# Substitutions in a minibinder against the Enterococcus protein UAS_00850

A surface that mixes nonpolar side chains with carboxylates poses a chemical problem: a binder must cover the former without leaving the latter deprived of both water and polar partners. The site considered here, on the Enterococcus UPF0223 protein UAS_00850, is such a surface, with methionines, leucines and tyrosines beside a group of glutamates.

Target sequence: MQEYQYPLDLDWSTSEMVVVMKMWEVLEAANEEGVQVADFLQAYQKFKEVVPAIGEERRLGREFEKSSGYSLYHTVKAVKEQGTGRFKMGGETKKGRKK

Starting binder sequence: SLPPETLLIIALDAVKEGDSATVIRAFHDLVVQFRRAARELGEENRETKKIFLMRQAIKKVISMKGDFALLRRVEALEQ

The predicted pose of the binder on its target:
């Protein structure tokens, strides 16, 4: 059974849940139709305010990757490397991953 | 009508407060807005997907709180 769900934590306030949901939204966009780097990085900065511990960030990222196939870690790294403009993961896709 | 993000906030707060009537009303509005977005923009459109995932988040929070009667009621609205 395929269940596509956003990782959430009951300990978060409603506003914190909304911030985290925005992170998952921009992560999806980065891996699908593309996203403005500025919008992605803004969402990521706010996400880090809710989830400051890197271990918890990695746990949530892996949980989302299980349902979506999208890596928070690799996408954040690639967006930061591009730095500006519009980003789409895998523009040269599978073959572009020559390194 | 209220924006989807506002409905999400209302619904999530209502789940936490145990206000089932408000959850049902806000969730139903999101279902209606999803159907409109799917018709007008398509199911693949980012706004349409966003509304869908707001519905899924509300159901997940209801489920995590163990209110399965409420979960069944909001799922019925999706029919």
């Amino acid at each position: 059974m395929q269940e596509y769900q956003y990782p959430l934590d009951l300990d978060w306030s409603t506003s914190e849940m909304v911030v985290v949901m925005k992170m998952w939204e921009v992560l999806e966009a980065a891996n699908e139709e593309g996203v403005q780097v500025a919008d992605f990085l803004q969402a990521y900065q706010k996400f880090k305010e809710v989830v400051p511990a890197i271990g918890e960030e990695r746990r949530l990222g892996r949980e989302f990757e299980k349902s979506s196939g999208y890596s928070l870690y690799h996408t954040v790294k690639a967006v930061k490397e591009q730095g500006t403009g519009r980003f789409k993961m895998g523009g040269e896709t599978k073959k572009g991953r020559k390194k | 009508s209220l924006p989807p993000e506002t409905l999400l906030i209302i619904a999530l707060d209502a789940v936490k407060e145990g206000d089932s009537a408000t959850v049902i009303r806000a969730f139903h509005d999101l279902v209606v807005q999803f159907r409109r977005a799917a018709r007008e923009l398509g199911e693949e459109n980012r706004e349409t997907k966003k509304i869908f995932l707001m519905r899924q988040a509300i159901k997940k929070v209801i489920s995590m709180k163990g209110d399965f009667a409420l979960l069944r009621r909001v799922e019925a609205l999706e029919q």

The 79-residue minibinder initially met the target with helices 1 and 3. All structures and binding effects described here were predicted computationally, not measured. Each trial made a substitution in the parent sequence, the best design up to that point, and was judged against it.

## Trial 1: K49→L

Binder K49, in helix 3, formed a salt bridge with target E32. Replacing it with leucine was predicted to diminish binding greatly. L49 only grazed target M1 and Y4, which probably did little to repay the loss of a charge pair.

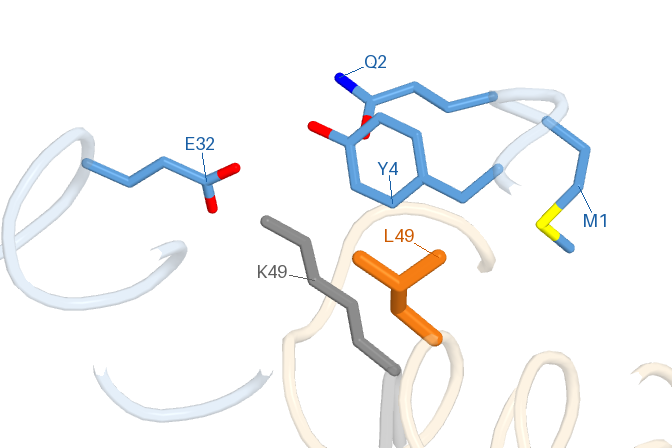
K49→L near target M1, Y4 and E32, with the old side chain gray, the new one orange and target residues blue. Throughout, dashed lines are the polar contacts of just the one model drawn; the discussion ignores those that don't recur across predictions.

## Trial 2: K49→E

Glutamate at the same position reversed the charge paired with target E32. Predicted affinity decreased. E49 formed salt bridges with R97 and K99 at the target's C-terminus, but it also lay close to target E28 and E32, whose repulsion likely outweighed those attractions.

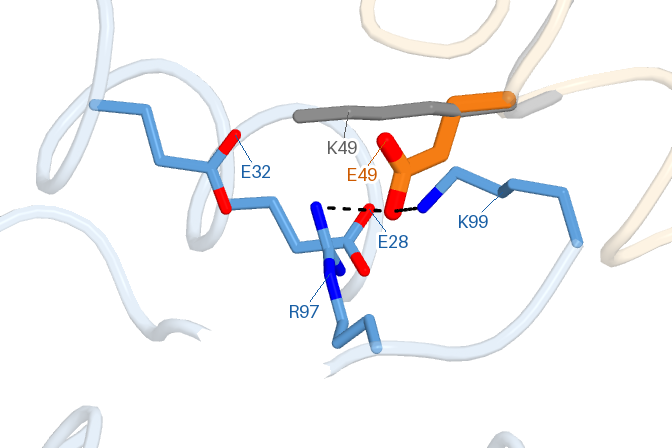
K49→E with target E28, E32, R97 and K99.

## Trial 3: R46→M

Binder R46, in helix 3, rested against target E28 and A29 and formed salt bridges with E28, E32 and E33. The methionine variant was predicted to bind far worse. M46 touched A29 and E33 without pairing with any charge, suggesting that a long side chain alone was insufficient.

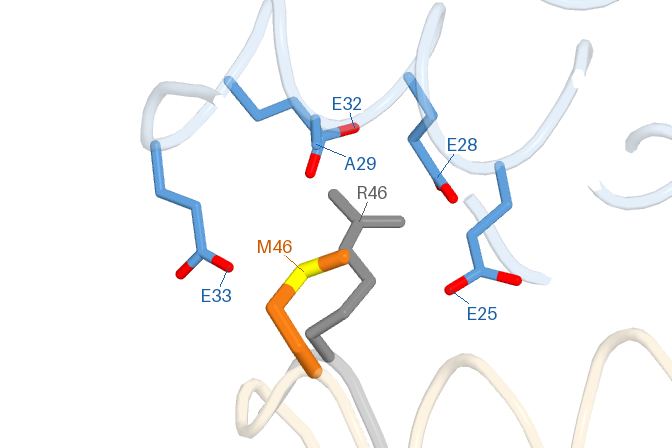
R46→M with target E28, A29, E32 and E33.

## Trial 4: L12→Y

Tyrosine replaced binder L12, which lay in helix 1 against target T14 and M17. Predicted affinity was much lower. Y12 kept those contacts and hydrogen-bonded to the target backbone at D9 and W12, while binder I9 and K16 also gained contacts. However, binder R46 lost its packing and K49 its salt bridge, so accommodating the ring may have displaced helix 3.

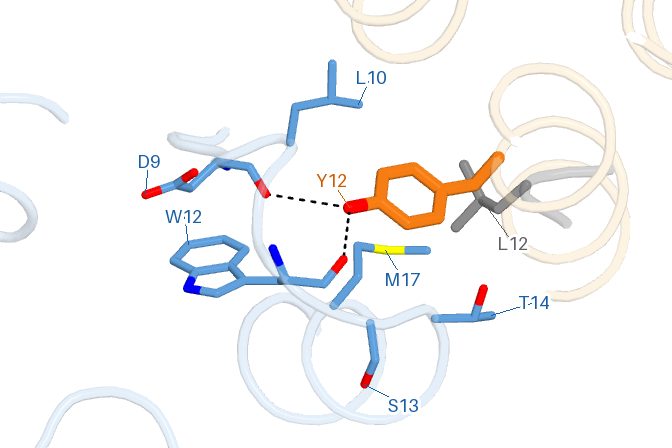
L12→Y with target D9, W12, T14 and M17.

## Trial 5: K50→R

Binder K50, in helix 3, only brushed target E25. With arginine there, predicted affinity was essentially unchanged, and the parent sequence was retained. R50 lay more fully against E25, but binder R46 lost its packing against target E28, perhaps an even exchange.

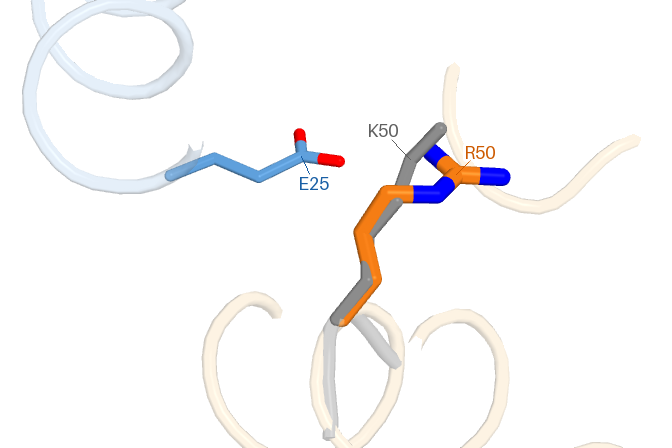
K50→R beside target E25.

## Trial 6: L12→I

Binder L12, the partner of target T14 and M17, was changed to its isomer isoleucine. The variant came out far behind in the prediction. I12 touched the same residues, so the contacts did not explain the result. Branching nearer the backbone may have fitted the helix or the interface less well.

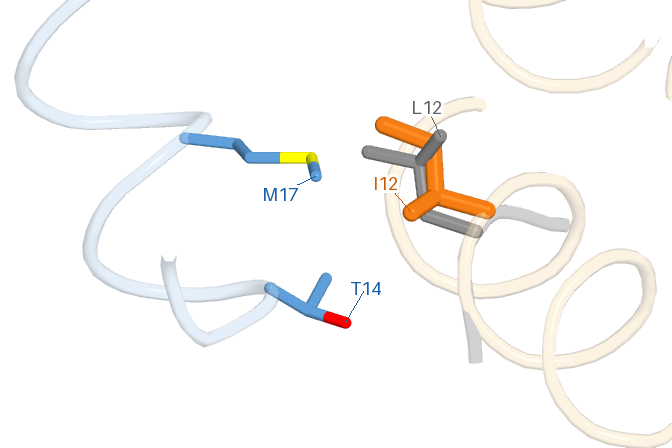
L12→I against target T14 and M17.

## Trial 7: R46→I

Isoleucine took the place of binder R46 among target E28, E32 and E33. Predicted affinity decreased sharply. I46 touched only E33, and a short, nonpolar side chain presumably offered too little to this acidic cluster.

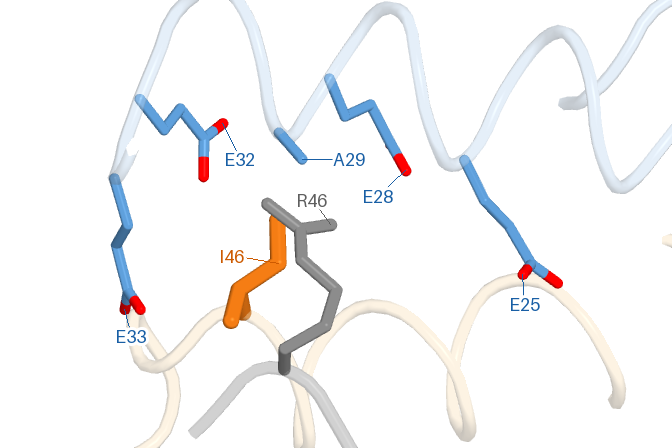
R46→I near target E28, E32 and E33.

## Trial 8: L8→A

Binder L8, in helix 1, lay against target M21. Shortening it to alanine was predicted to diminish binding markedly. A8 made no lasting target contact. Binder I9 gained packing with target V18, and binder R46 with target E33, but these apparently could not replace leucine's nonpolar cover over the methionine.

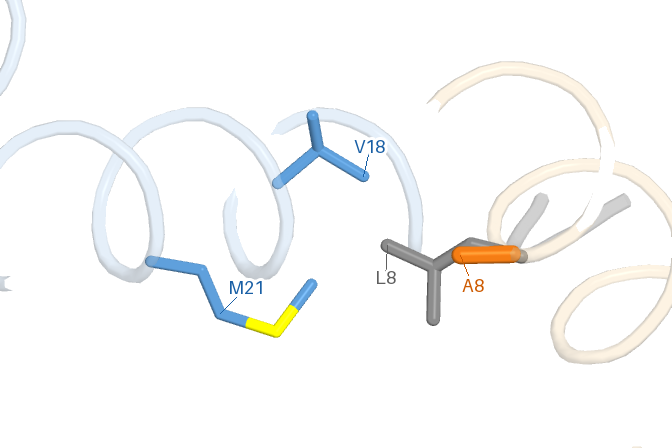
Binder L8→A with target V18 and M21.

## Trial 9: R46→K

Lysine preserved the positive charge with which binder R46 engaged target E28, E32 and E33. This variant was predicted to bind much worse. K46 scarcely reached E33, and binder K49 lost its bridge to E32. Arginine's longer reach and broad guanidinium group probably mattered as well as its charge.

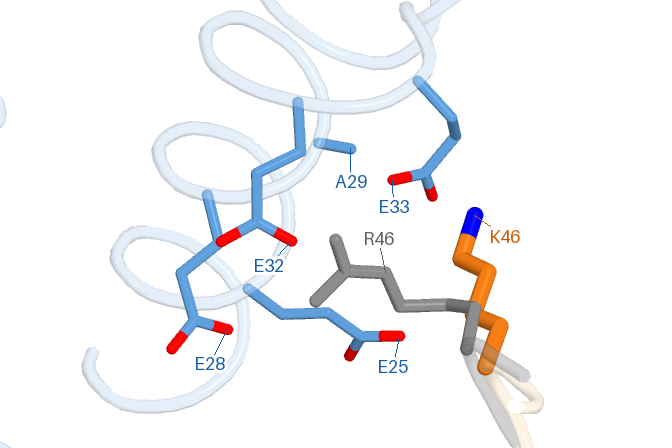
R46→K among target E28, E32 and E33.

## Trial 10: A57→S

Serine added a hydroxyl to binder A57, a helix 3 residue touching target M21. Predicted affinity increased, and the variant became the parent sequence. S57 still touched M21 and showed no new hydrogen bond to the target, leaving the gain unexplained by its contacts. A slightly larger side chain may have fitted more snugly.

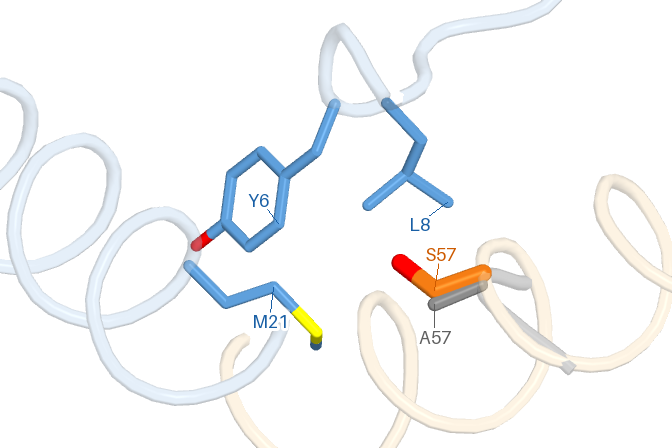
A57→S with target Y6, L8 and M21.

## Trial 11: V61→Y

In the parent sequence now carrying S57, tyrosine replaced V61, which contacted target M17 from helix 3. Predicted affinity was far lower. The complex could not be modelled reliably, so no new contacts could be assigned. The ring may have been too bulky for the space valine occupied.

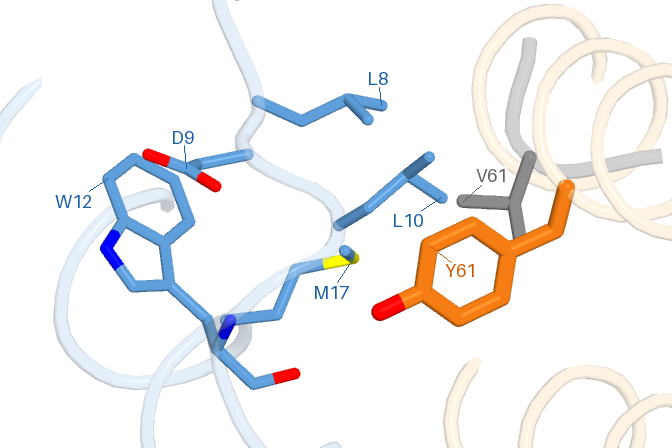
V61→Y near target L10, W12 and M17.

## Trial 12: L12→Y

Tyrosine again replaced binder L12 against target T14 and M17, this time alongside binder S57. The variant came out far behind in the prediction. Its placement on the target was uncertain, but the outcome was consistent with a position suited to leucine's particular shape.

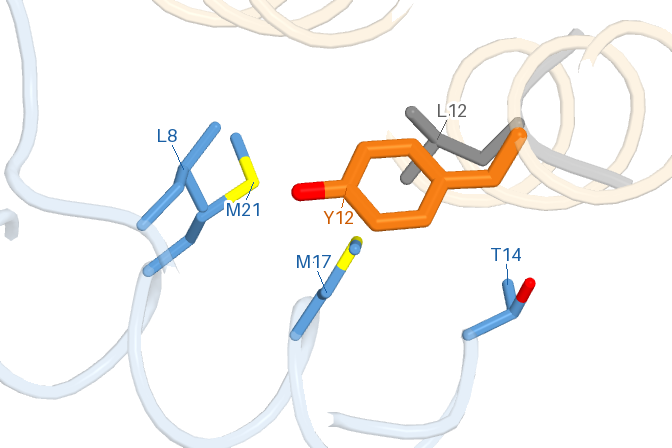
L12→Y superimposed on the earlier design's pose, with target T14, M17 and M21.

## Trial 13: F52→E

Binder F52, in helix 3, made only glancing contact with target Y4. Glutamate there was predicted to diminish binding greatly. E52 had no persistent target partner, and losing so slight a contact hardly explained the effect. Added negative charge near an acidic target, or poorer packing within the binder, may have contributed.

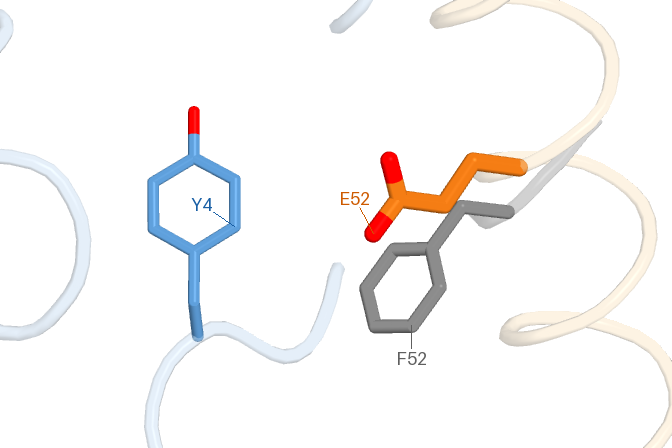
F52→E beside target Y4.

## Trial 14: R46→K

Binder R46, still bridging target E28, E32 and E33, was changed to lysine in the S57 background. Predicted affinity decreased steeply. K46 paired with E32 and E33 but missed E28, and binder K49 again lost its salt bridge. Binder K16 and M64 gained contacts while K50 and K60 lost some. Lysine seemed unable to sustain the whole charged network.

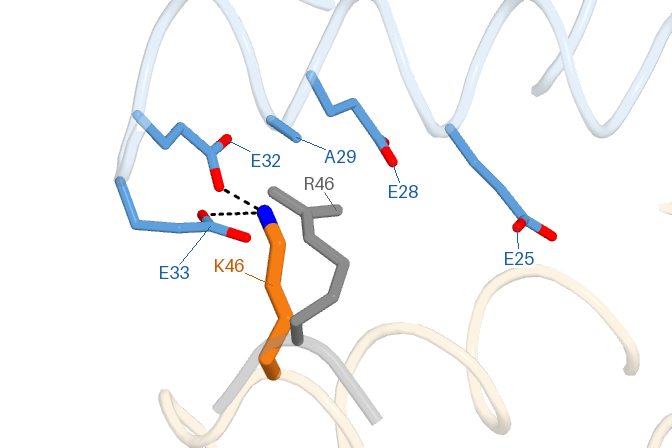
R46→K with target E25, E28, E32 and E33.

## Trial 15: L8→M

Methionine replaced binder L8 against target M21. The variant was predicted to bind far worse. M8 still reached M21, but binder V61 lost contact with target M17. Together with the alanine result, this suggested that leucine's branched bulk helped seat the helices.

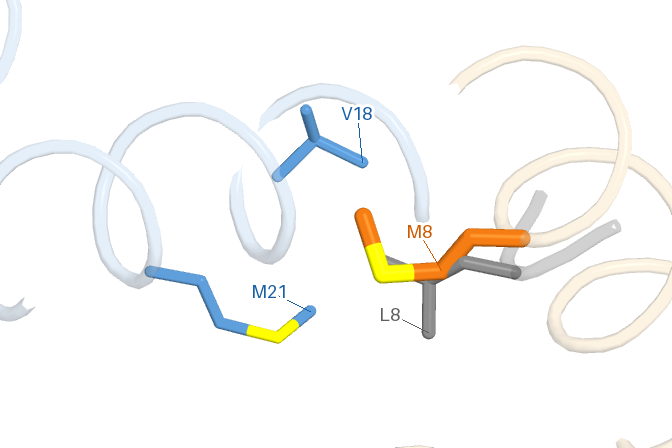
Binder L8→M beside target V18 and M21.

## Trial 16: K16→T

Binder K16, in helix 1, hydrogen-bonded to the backbone of target W12 and touched target M17. With threonine in its place, predicted affinity was much lower. T16 made no sustained target contact, and its small polar side chain may have offered nothing to offset the lost interactions.

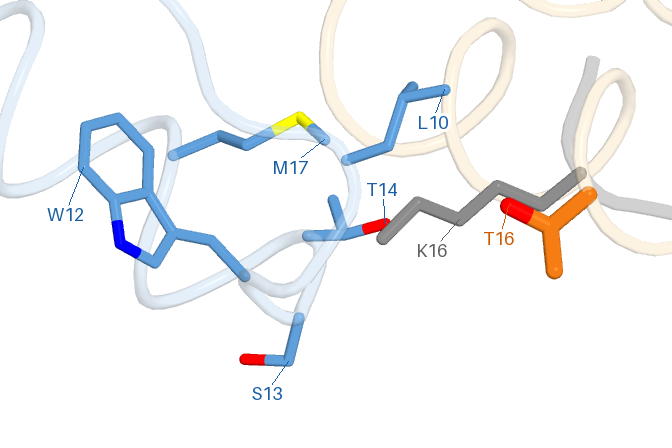
K16→T near target W12 and M17.

## Trial 17: L53→R

Binder L53, in helix 3, lay against target Y4, Q5 and Y6. Arginine there was predicted to boost binding, and R53 joined S57 in the parent sequence.

R53 stayed against both target tyrosines, hydrogen-bonded to Y4 and to the backbone at Q2 and Y4, and formed a salt bridge with target E28. Binder F34, K49 and F52 also gained contact with target M1. Arginine probably preserved much of leucine's packing while its charged end linked the target's N-terminal loop to the acidic helix.

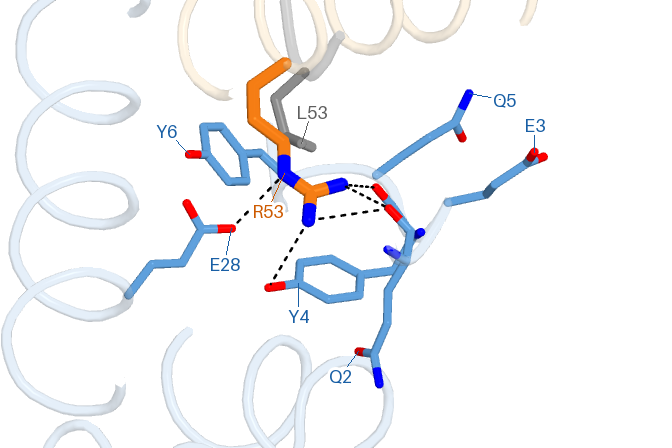
L53→R with target Q2, Y4, Y6 and E28.

## Trial 18: K59→S

Serine replaced binder K59, a helix 3 residue without a regular target partner. The variant came out about level in the prediction and was not carried forward. S59 likewise stayed clear of the target, which probably explained the tolerance, although binder Q56 gained contacts with target Y4 and Q5 and binder F52 lost contact with target E3.

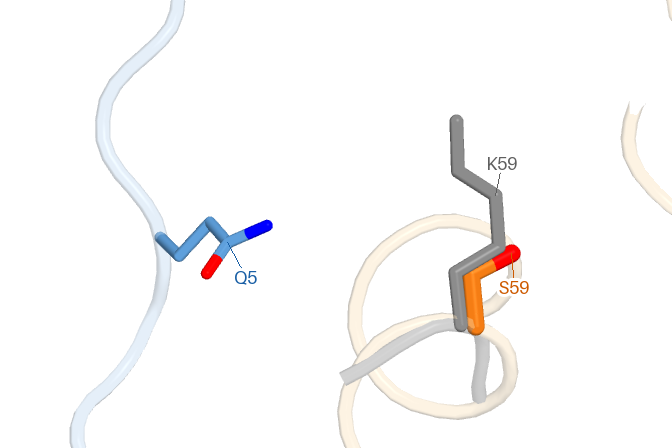
K59→S with target Q5.

## Trial 19: K16→I

Isoleucine replaced binder K16, which still met target M17 and the W12 backbone. Predicted affinity changed little, and the parent sequence was kept. I16 only skimmed target T14, while binder E44 gained a hydrogen bond to the backbone of target M1. Lysine's hydrogen bond thus appeared dispensable here. The contrast with threonine might have reflected greater nonpolar bulk or the presence of binder R53, but the trials did not separate these explanations.

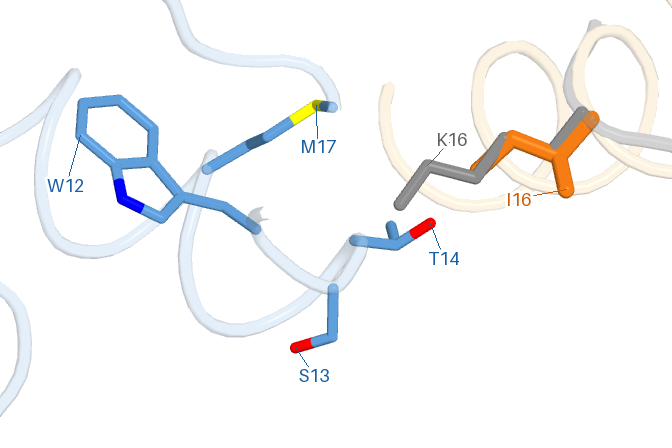
K16→I near target W12, T14 and M17.

## The final design and what the target favors

The best design carried A57→S and L53→R and was predicted to bind far better than the starting binder, with a confidently modelled interface.

Final binder sequence: SLPPETLLIIALDAVKEGDSATVIRAFHDLVVQFRRAARELGEENRETKKIFRMRQSIKKVISMKGDFALLRRVEALEQ

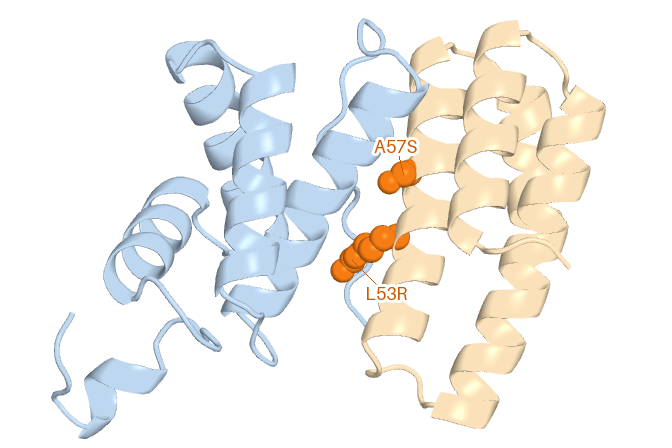
The final complex, with the target pale blue, the binder pale orange and the side chains from A57→S and L53→R as orange spheres.

The predictions favored positive charge opposite the target's glutamates: arginine specifically at binder position 46, lysine at 49, and either at 50. At position 53 they preferred arginine, which combined packing against target Y4 and Y6 with hydrogen bonds and a salt bridge.

Over target T14, M17 and M21, they favored closely fitted side chains: leucine at binder positions 8 and 12, serine at 57 and valine at 61. Binder I9, D13, K60, M64 and K65 also supported the modelled interface but were not varied. In the final background, position 59 tolerated serine and position 16 isoleucine.

The predictions argued against removing positive charge at binder position 46 or 49, placing glutamate at 49 or 52, introducing tyrosine at 12 or 61, and shortening 8 to alanine or 16 to threonine. Even the conservative substitutions R46→K, L12→I and L8→M greatly lowered predicted affinity, suggesting that this surface selects for shape and reach as well as chemical class.